A phenylalanine sits on a strand of this bacterial integron cassette protein, with a histidine close by on either side. These rings, together with nearby acidic residues and tyrosines, form the site facing an 87-residue minibinder with two helices at the interface.

Target sequence: MKSSKPGEATSVSVENITPFGIWLYVKDKEYFLNYKDYPYFKDQTLNAIQNVQLLHGFHLYWPELDVDLEIDNLENPEKYPLKYNKQ

Starting binder: MKYMDPKALLEKHKQIMERYIKYYIEEFKKTGDKELIEEFEEEMKQLLKRFGRRIKSYGFRNKKVREELYKELKDFMKDLIEKFKSQ

The two are predicted to dock like this:
């Protein structure tokens, strides 16, 4: 199975970037990733945020930001408590 | 980006590695392609490399703790690779 796919690009996209977070479309669902819970995307370039891949149908990867997320993490954030620690 | 909890980051990487071995075992069962073993190993080594970069870049300054967490993920990765190879 090959995971580097133009067809996979149609199954994932950043649809909207707002002052408070980003809207991510994956397959047939939308997710709002607020910057409080996903600080990886705050103050990044539009091109870096929009450059996302869906690998193997479960792994979201932003190569320019070096960010890995799983679809299961987005659907079940309480199950995967990756916390941003503010100083 | 400010400080991130390094133990939470470790658990995130373990979770995605576990998701990867499930994916590769399923693909191996479908195809019998022995090249999947080498592909899995390379993907896990890349994830370990990313983890090492991330725990440094998130500003966690305790080098001994960083090295301990890196070793823990490396050992976890080695166990997963051996598990897949025993398929």
């Amino acid at each position: 199975m090959k995971s580097s796919k133009p067809g996979e690009a149609t199954s994932v996209s950043v649809e909207n970037i707002t002052p408070f977070g980003i809207w991510l479309y994956v397959k047939d669902k939308e997710y709002f990733l607020n910057y409080k819970d996903y600080p990886y995307f705050k103050d990044q370039t539009l091109n870096a945020i929009q450059n996302v891949q869906l690998l193997h149908g479960f792994h979201l990867y932003w190569p320019e930001l070096d960010v890995d997320l799983e679809i299961d993490n987005l659907e079940n954030p309480e199950k995967y408590p990756l916390k941003y620690n503010k100083q | 980006m400010k400080y991130m909890d390094p133990k939470a980051l470790l658990e995130k990487h373990k979770q995605i590695m576990e998701r990867y071995i499930k994916y590769y075992i399923e693909e191996f069962k479908k195809t019998g392609d022995k090249e999947l073993i080498e592909e899995f190993e390379e993907e896990m080594k890349q994830l370990l490399k990313r983890f090492g970069r991330r725990i440094k870049s998130y500003g966690f300054r305790n080098k001994k703790v960083r090295e301990e967490l890196y070793k823990e993920l490396k050992d976890f990765m080695k166990d997963l690779i051996e598990k897949f190879k025993s398929q």

All structures and outcomes here are computed, and no affinity has been measured. Each variant is built from the current lead and compared with it.

## R19F

Problem: Binder R19, in helix 1, rests against target F58. Is R19F worth keeping?

Solution: No, predicted binding declines, and the variant has no reliable pose. A rigid ring may fit beside F58 less easily than a flexible arginine. The starting design remains the lead.

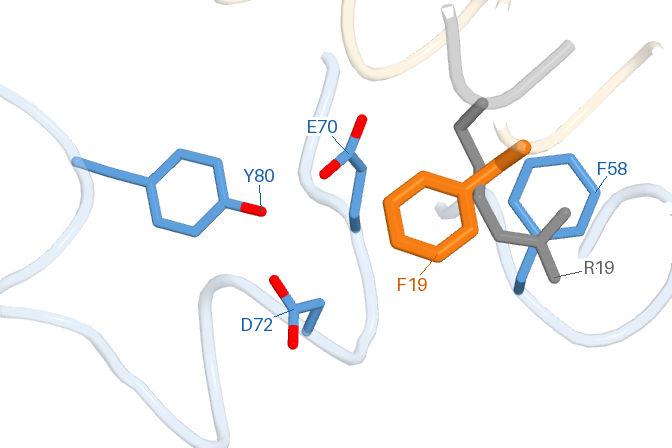
R19F near target F58 and E70, with the old side chain gray, the new one orange and target residues blue. Each close-up shows one of several predicted models, with close polar atoms joined by dashes; the text goes by what most predictions agree on, which may be fewer bonds.

## R19Y and Y23P

Problem: In helix 1, R19 touches target F58, while Y23 lies against target H56 and F58 and hydrogen-bonds to H56. Does R19Y with Y23P bind worse than the current lead?

Solution: Yes, far worse in the prediction, with no dependable pose. Proline removes the hydrogen-bonding ring and probably distorts the helix, though the swap at 19 may also contribute.

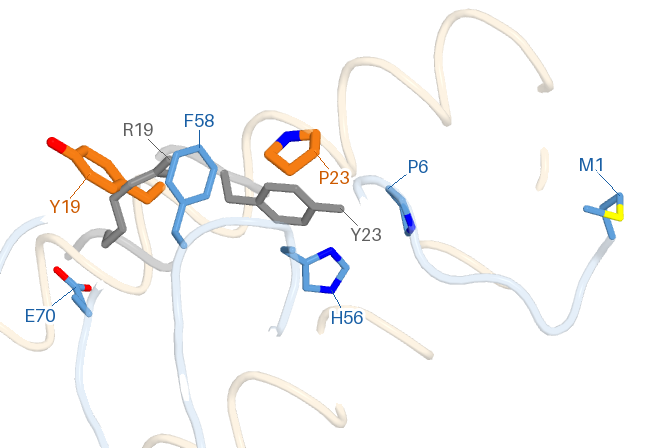
R19Y and Y23P near target H56 and F58.

## R54Y

Problem: Binder R54, in helix 2, forms salt bridges with target D66 and D68 and a hydrogen bond to the D66 backbone. Would R54Y be an upgrade?

Solution: Yes, a predicted upgrade, and it becomes the lead. Y54 packs against target Y40, and the pose shifts, bringing binder M4 onto target P39 and binder L9 onto target Y40. Burying this ring-rich patch seems to outweigh the lost salt bridges and hydrogen bonds.

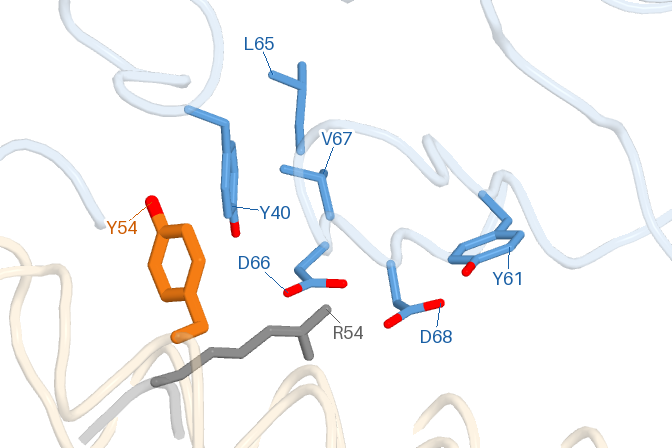
R54Y near target Y40, D66 and D68.

## K2A and R50H

Problem: Binder K2, in the opening loop, has no steady contact. R50, in helix 2, touches target Y61 and D66 and forms a salt bridge with D68. Does K2A with R50H make a better binder?

Solution: Yes, it is predicted to be better, and both swaps carry forward. H50 packs against and hydrogen-bonds to target Y61 and D68, while A2 only grazes the target. A compact polar ring plausibly suits that pair, although its effect is not isolated.

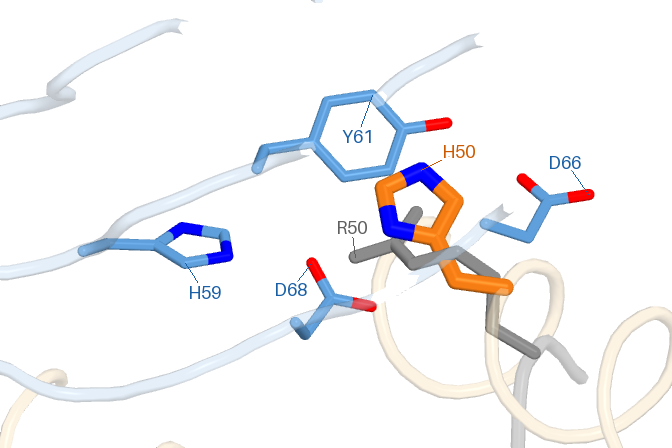
R50H near target Y61 and D68.

## Q15R and Y54T

Problem: Binder Q15, in helix 1, brushes target N73, and Y54 lies against target Y40, D66 and V67. Should Q15R with Y54T be a worry?

Solution: Yes, binding is predicted to worsen, so neither is kept. R15 reaches target Y80 and T54 hydrogen-bonds to the target D66 backbone. Threonine no longer covers target Y40, a likely cost even though binder Y58 now touches it.

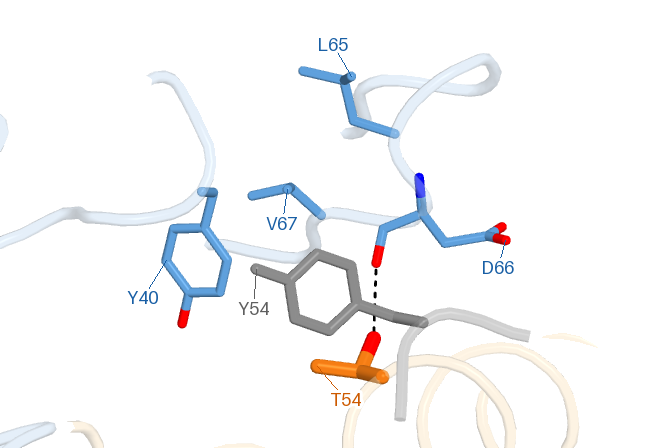
Y54T near target Y40 and D66.

## E11N and Y54V

Problem: Binder E11, in helix 1, has no steady contact, while Y54 meets target Y40, D66 and V67. Is E11N with Y54V beneficial?

Solution: No, it is modelled as strongly detrimental, and no convincing pose emerges. Valine is hydrophobic but probably too short to replace the ring. A contribution from E11N cannot be excluded.

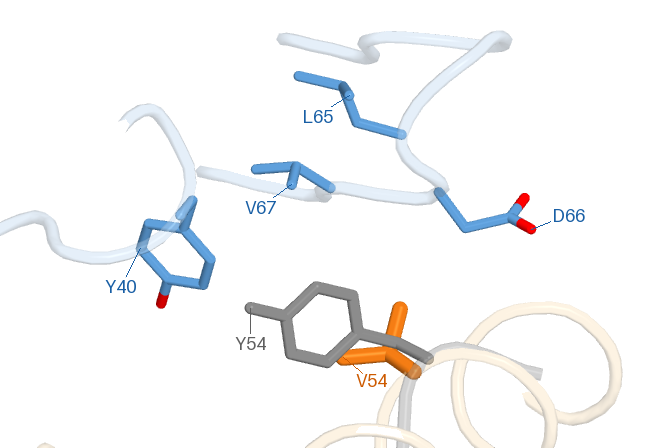
Y54V, overlaid on the earlier design's pose, near target Y40 and V67.

## Q15H and E43D

Problem: Binder Q15 only skims target N73, and E43, in helix 2, hydrogen-bonds to target H56. Are Q15H and E43D worth adopting?

Solution: Yes, predicted binding improves, and this becomes the lead. H15 packs against and hydrogen-bonds to target E70 and Y80. D43 keeps the bond to target H56 and touches target M1, and the binder's opening residues gain contacts with target L82, K83 and Y84. Histidine again meets an acid and a tyrosine, which may explain some of the gain.

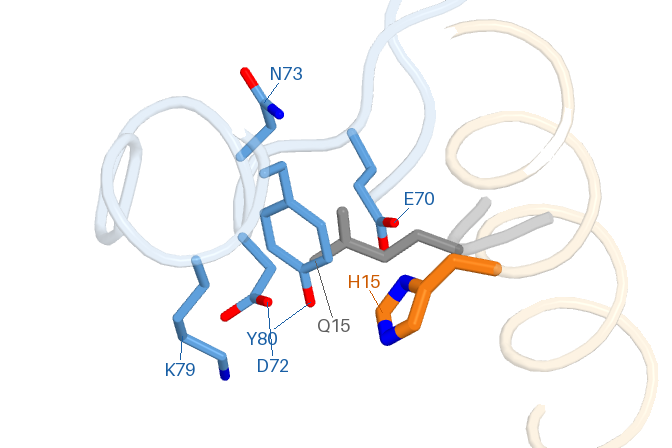
Q15H near target E70, N73 and Y80.

## Y23F and R53V

Problem: Binder Y23 packs against target H56 and F58 and hydrogen-bonds to K5 and H56. R53, in helix 2, forms a salt bridge with target D66. Is Y23F with R53V worse than the current lead?

Solution: Yes, it is predicted to be much worse. Both new residues keep their packing, but the hydroxyl's hydrogen bonds and the salt bridge disappear. Shape alone appears insufficient at one or both positions.

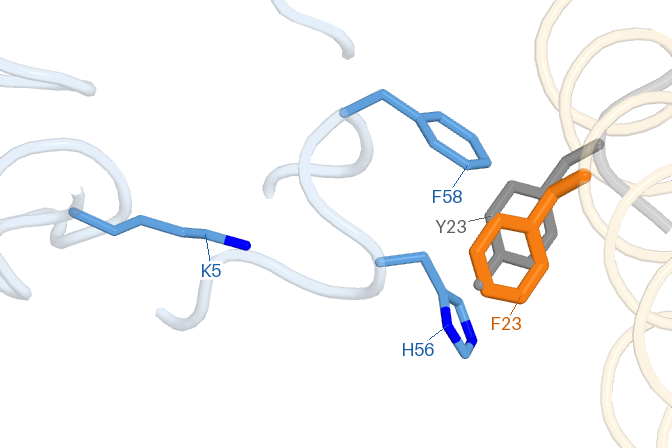
Y23F near target K5, H56 and F58.

## K12Q and R19S

Problem: In helix 1, K12 touches target Y80 and L82 and hydrogen-bonds to the Y80 backbone, while R19 rests on target F58. Would K12Q with R19S be an upgrade?

Solution: No, the prediction is more of a wash, and the lead stands. Q12 hydrogen-bonds to target Y40 and the D68 backbone. S19 still touches target F58 and bonds to E70. These gains may offset contacts lost between the binder's opening residues and target L82 to Y84.

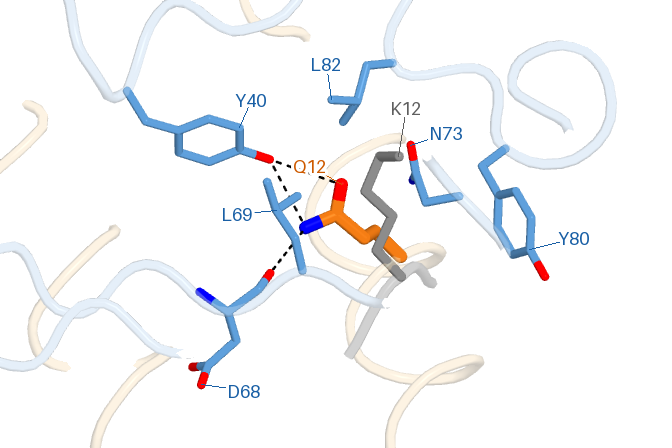
K12Q near target Y40, D68 and L82.

## M1N and Y54V

Problem: Binder M1 has no steady contact, and Y54 sits against target Y40, D66 and V67. Does M1N with Y54V make a better binder?

Solution: No, a far poorer one is predicted. N1 finds no partner, and V54 touches only target D66. Binder contacts with target P39 and L82 are also lost. Valine at 54 has now fared badly with different companion swaps, pointing to the missing ring.

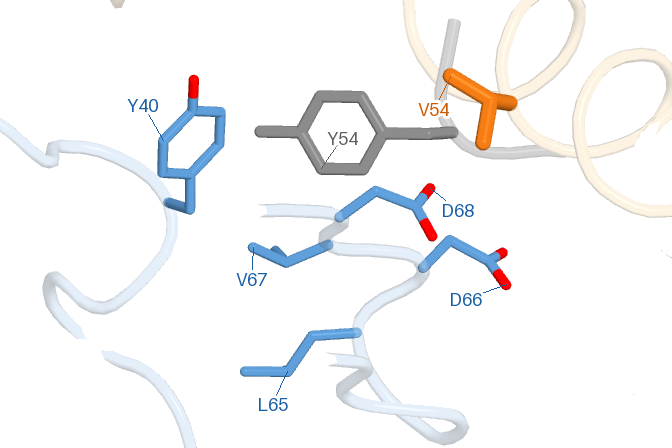
Y54V near target Y40, D66 and V67.

## E27W and H50Y

Problem: Binder E27, in helix 1, forms a salt bridge with target K5. H50 touches target M1 and hydrogen-bonds to Y61 and D68. Should E27W with H50Y be a worry?

Solution: Yes, predicted binding falls sharply, and the pose is uncertain. Tryptophan cannot form the salt bridge, and tyrosine may be too long for histidine's place. Either could be responsible.

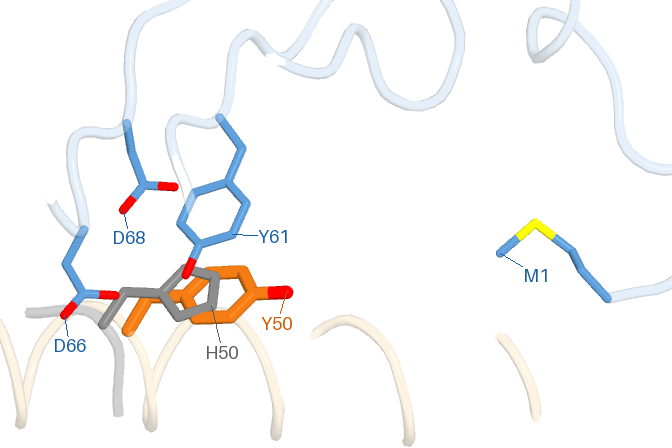
H50Y near target Y61 and D68.

## E27Q and Y54N

Problem: Binder E27 pairs with target K5, while Y54 covers target Y40, D66 and V67. Is E27Q with Y54N beneficial?

Solution: No, it is computed to be detrimental. Q27 has no steady contact, and N54 hydrogen-bonds to the target D66 backbone without reaching Y40. As with threonine, that bond seems a poor substitute for ring packing, though the lost salt bridge may matter too.

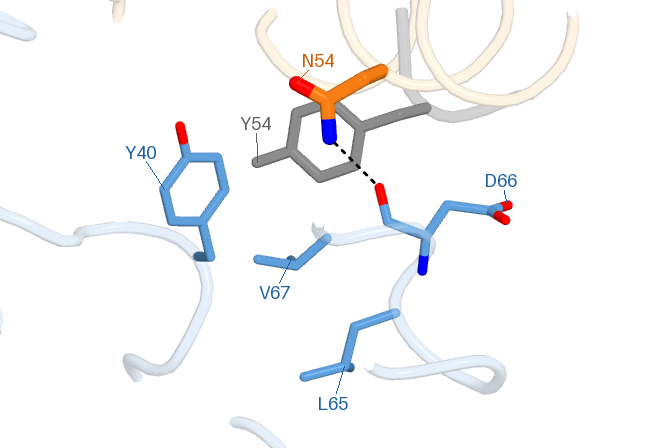
Y54N near target Y40 and D66.

## P6L and D43E

Problem: Binder P6, in helix 1, has no steady contact. D43 touches target M1 and hydrogen-bonds to H56. Are P6L and D43E worth keeping?

Solution: Not especially, as predicted binding barely changes, and the lead stays. L6 makes no steady contact, and E43 retains the bond to target H56. Either acid seems to serve, which suggests that the earlier gain owed more to Q15H than to E43D.

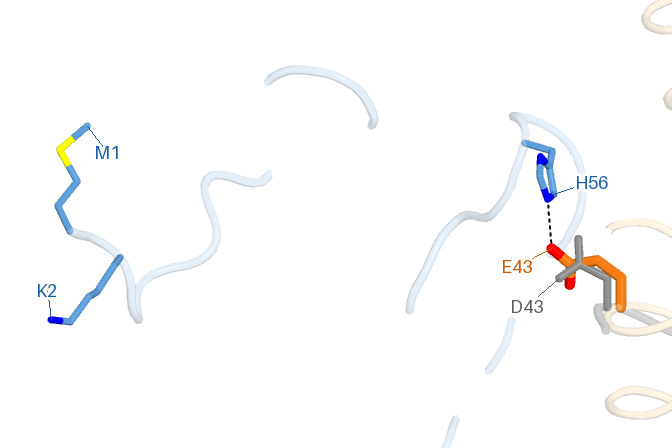
D43E near target M1 and H56.

## R19S and H50R

Problem: Binder R19 leans on target F58, and H50 packs against and hydrogen-bonds to target Y61 and D68. Is R19S with H50R worse than the current lead?

Solution: Yes, far worse by prediction. S19 again touches target F58 and bonds to E70. R50 forms a salt bridge with target D68 but lacks the hydrogen bond to Y61, and helix 1 loses packing on target Y80 and L82. Since R19S was tolerated alongside K12Q, H50R is the likelier cause.

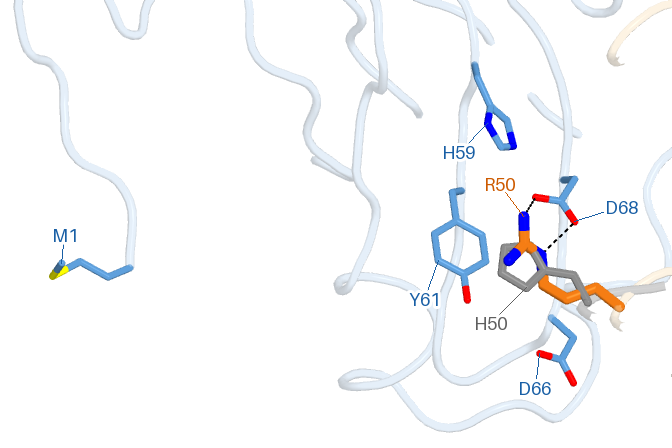
H50R near target Y61 and D68.

## Y20Q and H50N

Problem: Binder Y20, in helix 1, lies against target H56, F58 and H59 and hydrogen-bonds to H59. H50 bonds to target Y61 and D68. Would Y20Q with H50N be an upgrade?

Solution: No, it is a large predicted downgrade, without a trustworthy pose. Amides can hydrogen-bond but offer less flat surface than rings, so packing may suffer at either position.

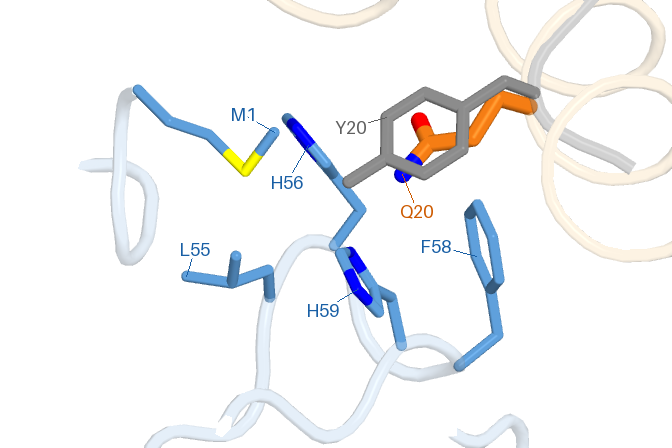
Y20Q, overlaid on the earlier design's pose, near target H56, F58 and H59.

## R19Y and R61S

Problem: Binder R19 touches target F58, while binder R61, in a loop, has no steady contact. Does R19Y with R61S make a better binder?

Solution: No, it is modelled as much poorer, and no reliable pose is found. Every variant with an aromatic ring at 19 has behaved this way, suggesting crowding near target F58, although R61S is untested alone.

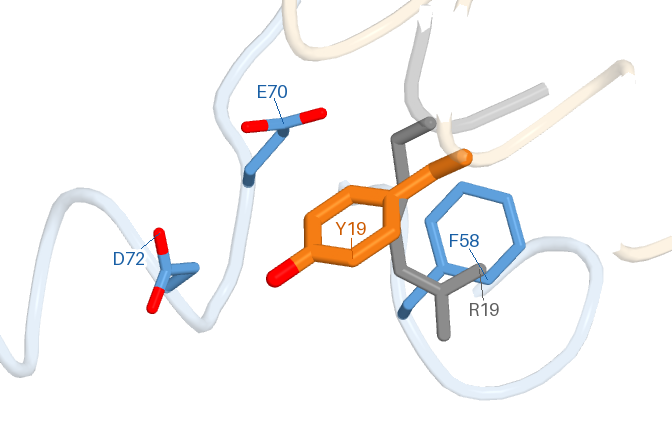
R19Y near target F58 and E70.

## A2N and D5E

Problem: In the opening loop, binder A2 touches target K36 and Y84, and D5 meets target K83 through packing and a backbone hydrogen bond. Should A2N with D5E be a worry?

Solution: No, binding is predicted to improve, and this becomes the lead. N2 only grazes target P39. E5 still packs on target K83 and hydrogen-bonds to the backbones of L82 and Y84, while binder K12 gains a bond to target N73. Glutamate's extra reach may help secure this target loop, but the swaps are not separated.

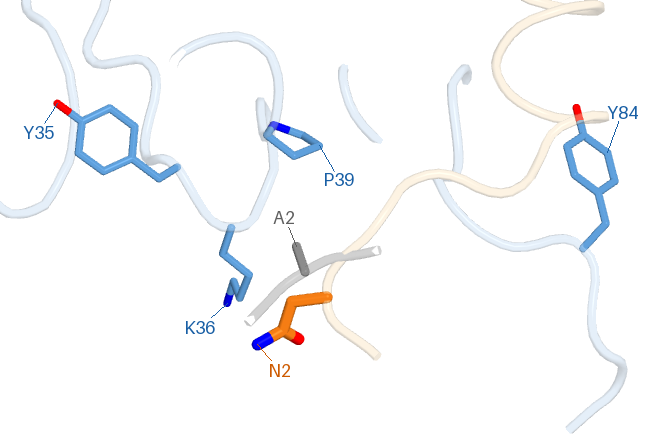
A2N near target K36, P39 and Y84.

## A8S

Problem: Binder A8, in helix 1, packs against target L82. Is A8S beneficial?

Solution: No, it is predicted to be detrimental and is not kept. S8 only brushes target P81, L82 and K83, and binder K12 loses its bond to target N73. A hydroxyl probably suits the leucine's nonpolar surface less well than alanine's methyl does.

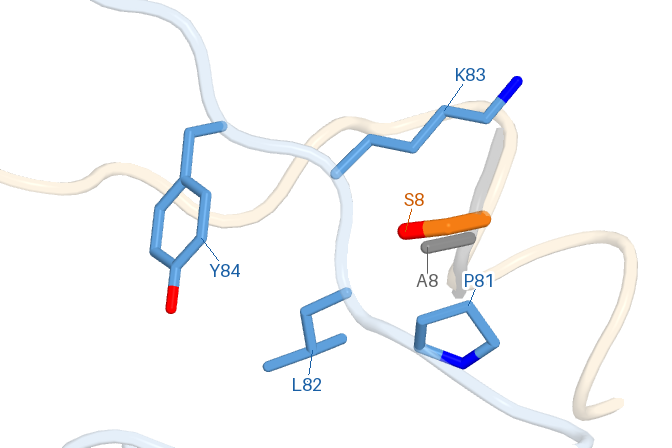
A8S near target P81, L82 and K83.

## What the target wants

The best design is the A2N and D5E variant, which differs from the start by K2N, D5E, Q15H, E43D, R50H and R54Y. It has a confidently modelled interface and far better predicted binding than the start.

Final binder: MNYMEPKALLEKHKHIMERYIKYYIEEFKKTGDKELIEEFEEDMKQLLKHFGRYIKSYGFRNKKVREELYKELKDFMKDLIEKFKSQ

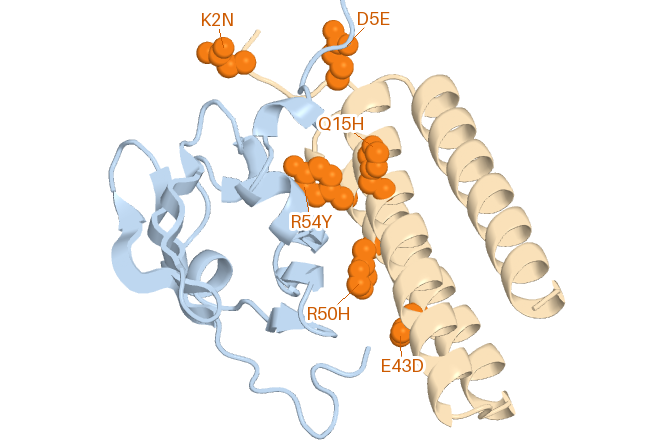
The final complex, with the target pale blue, the binder pale orange and side chains that differ from the start as orange spheres.

On helix 2, the predictions favor tyrosine at binder 54 to cover target Y40 and V67, and histidine at 50 to bridge target Y61 and D68. They also favor keeping arginine at 53 for target D66, and accept either acid at 43 for target H56.

On helix 1, they favor tyrosines at 20 and 23, packing and hydrogen-bonding around target H56, F58 and H59, along with histidine at 15 against target Y80 and alanine at 8 against target L82. In the opening loop, glutamate at 5 appears to suit the target backbone from L82 to Y84.

They disfavor aromatic rings at binder 19, serine at 8, proline at 23, small side chains at 54, and arginine at 50 or 54 despite the acids nearby. The evidence is most direct for R54Y, R19F and A8S, each tested alone, and the other preferences are inferred from paired swaps.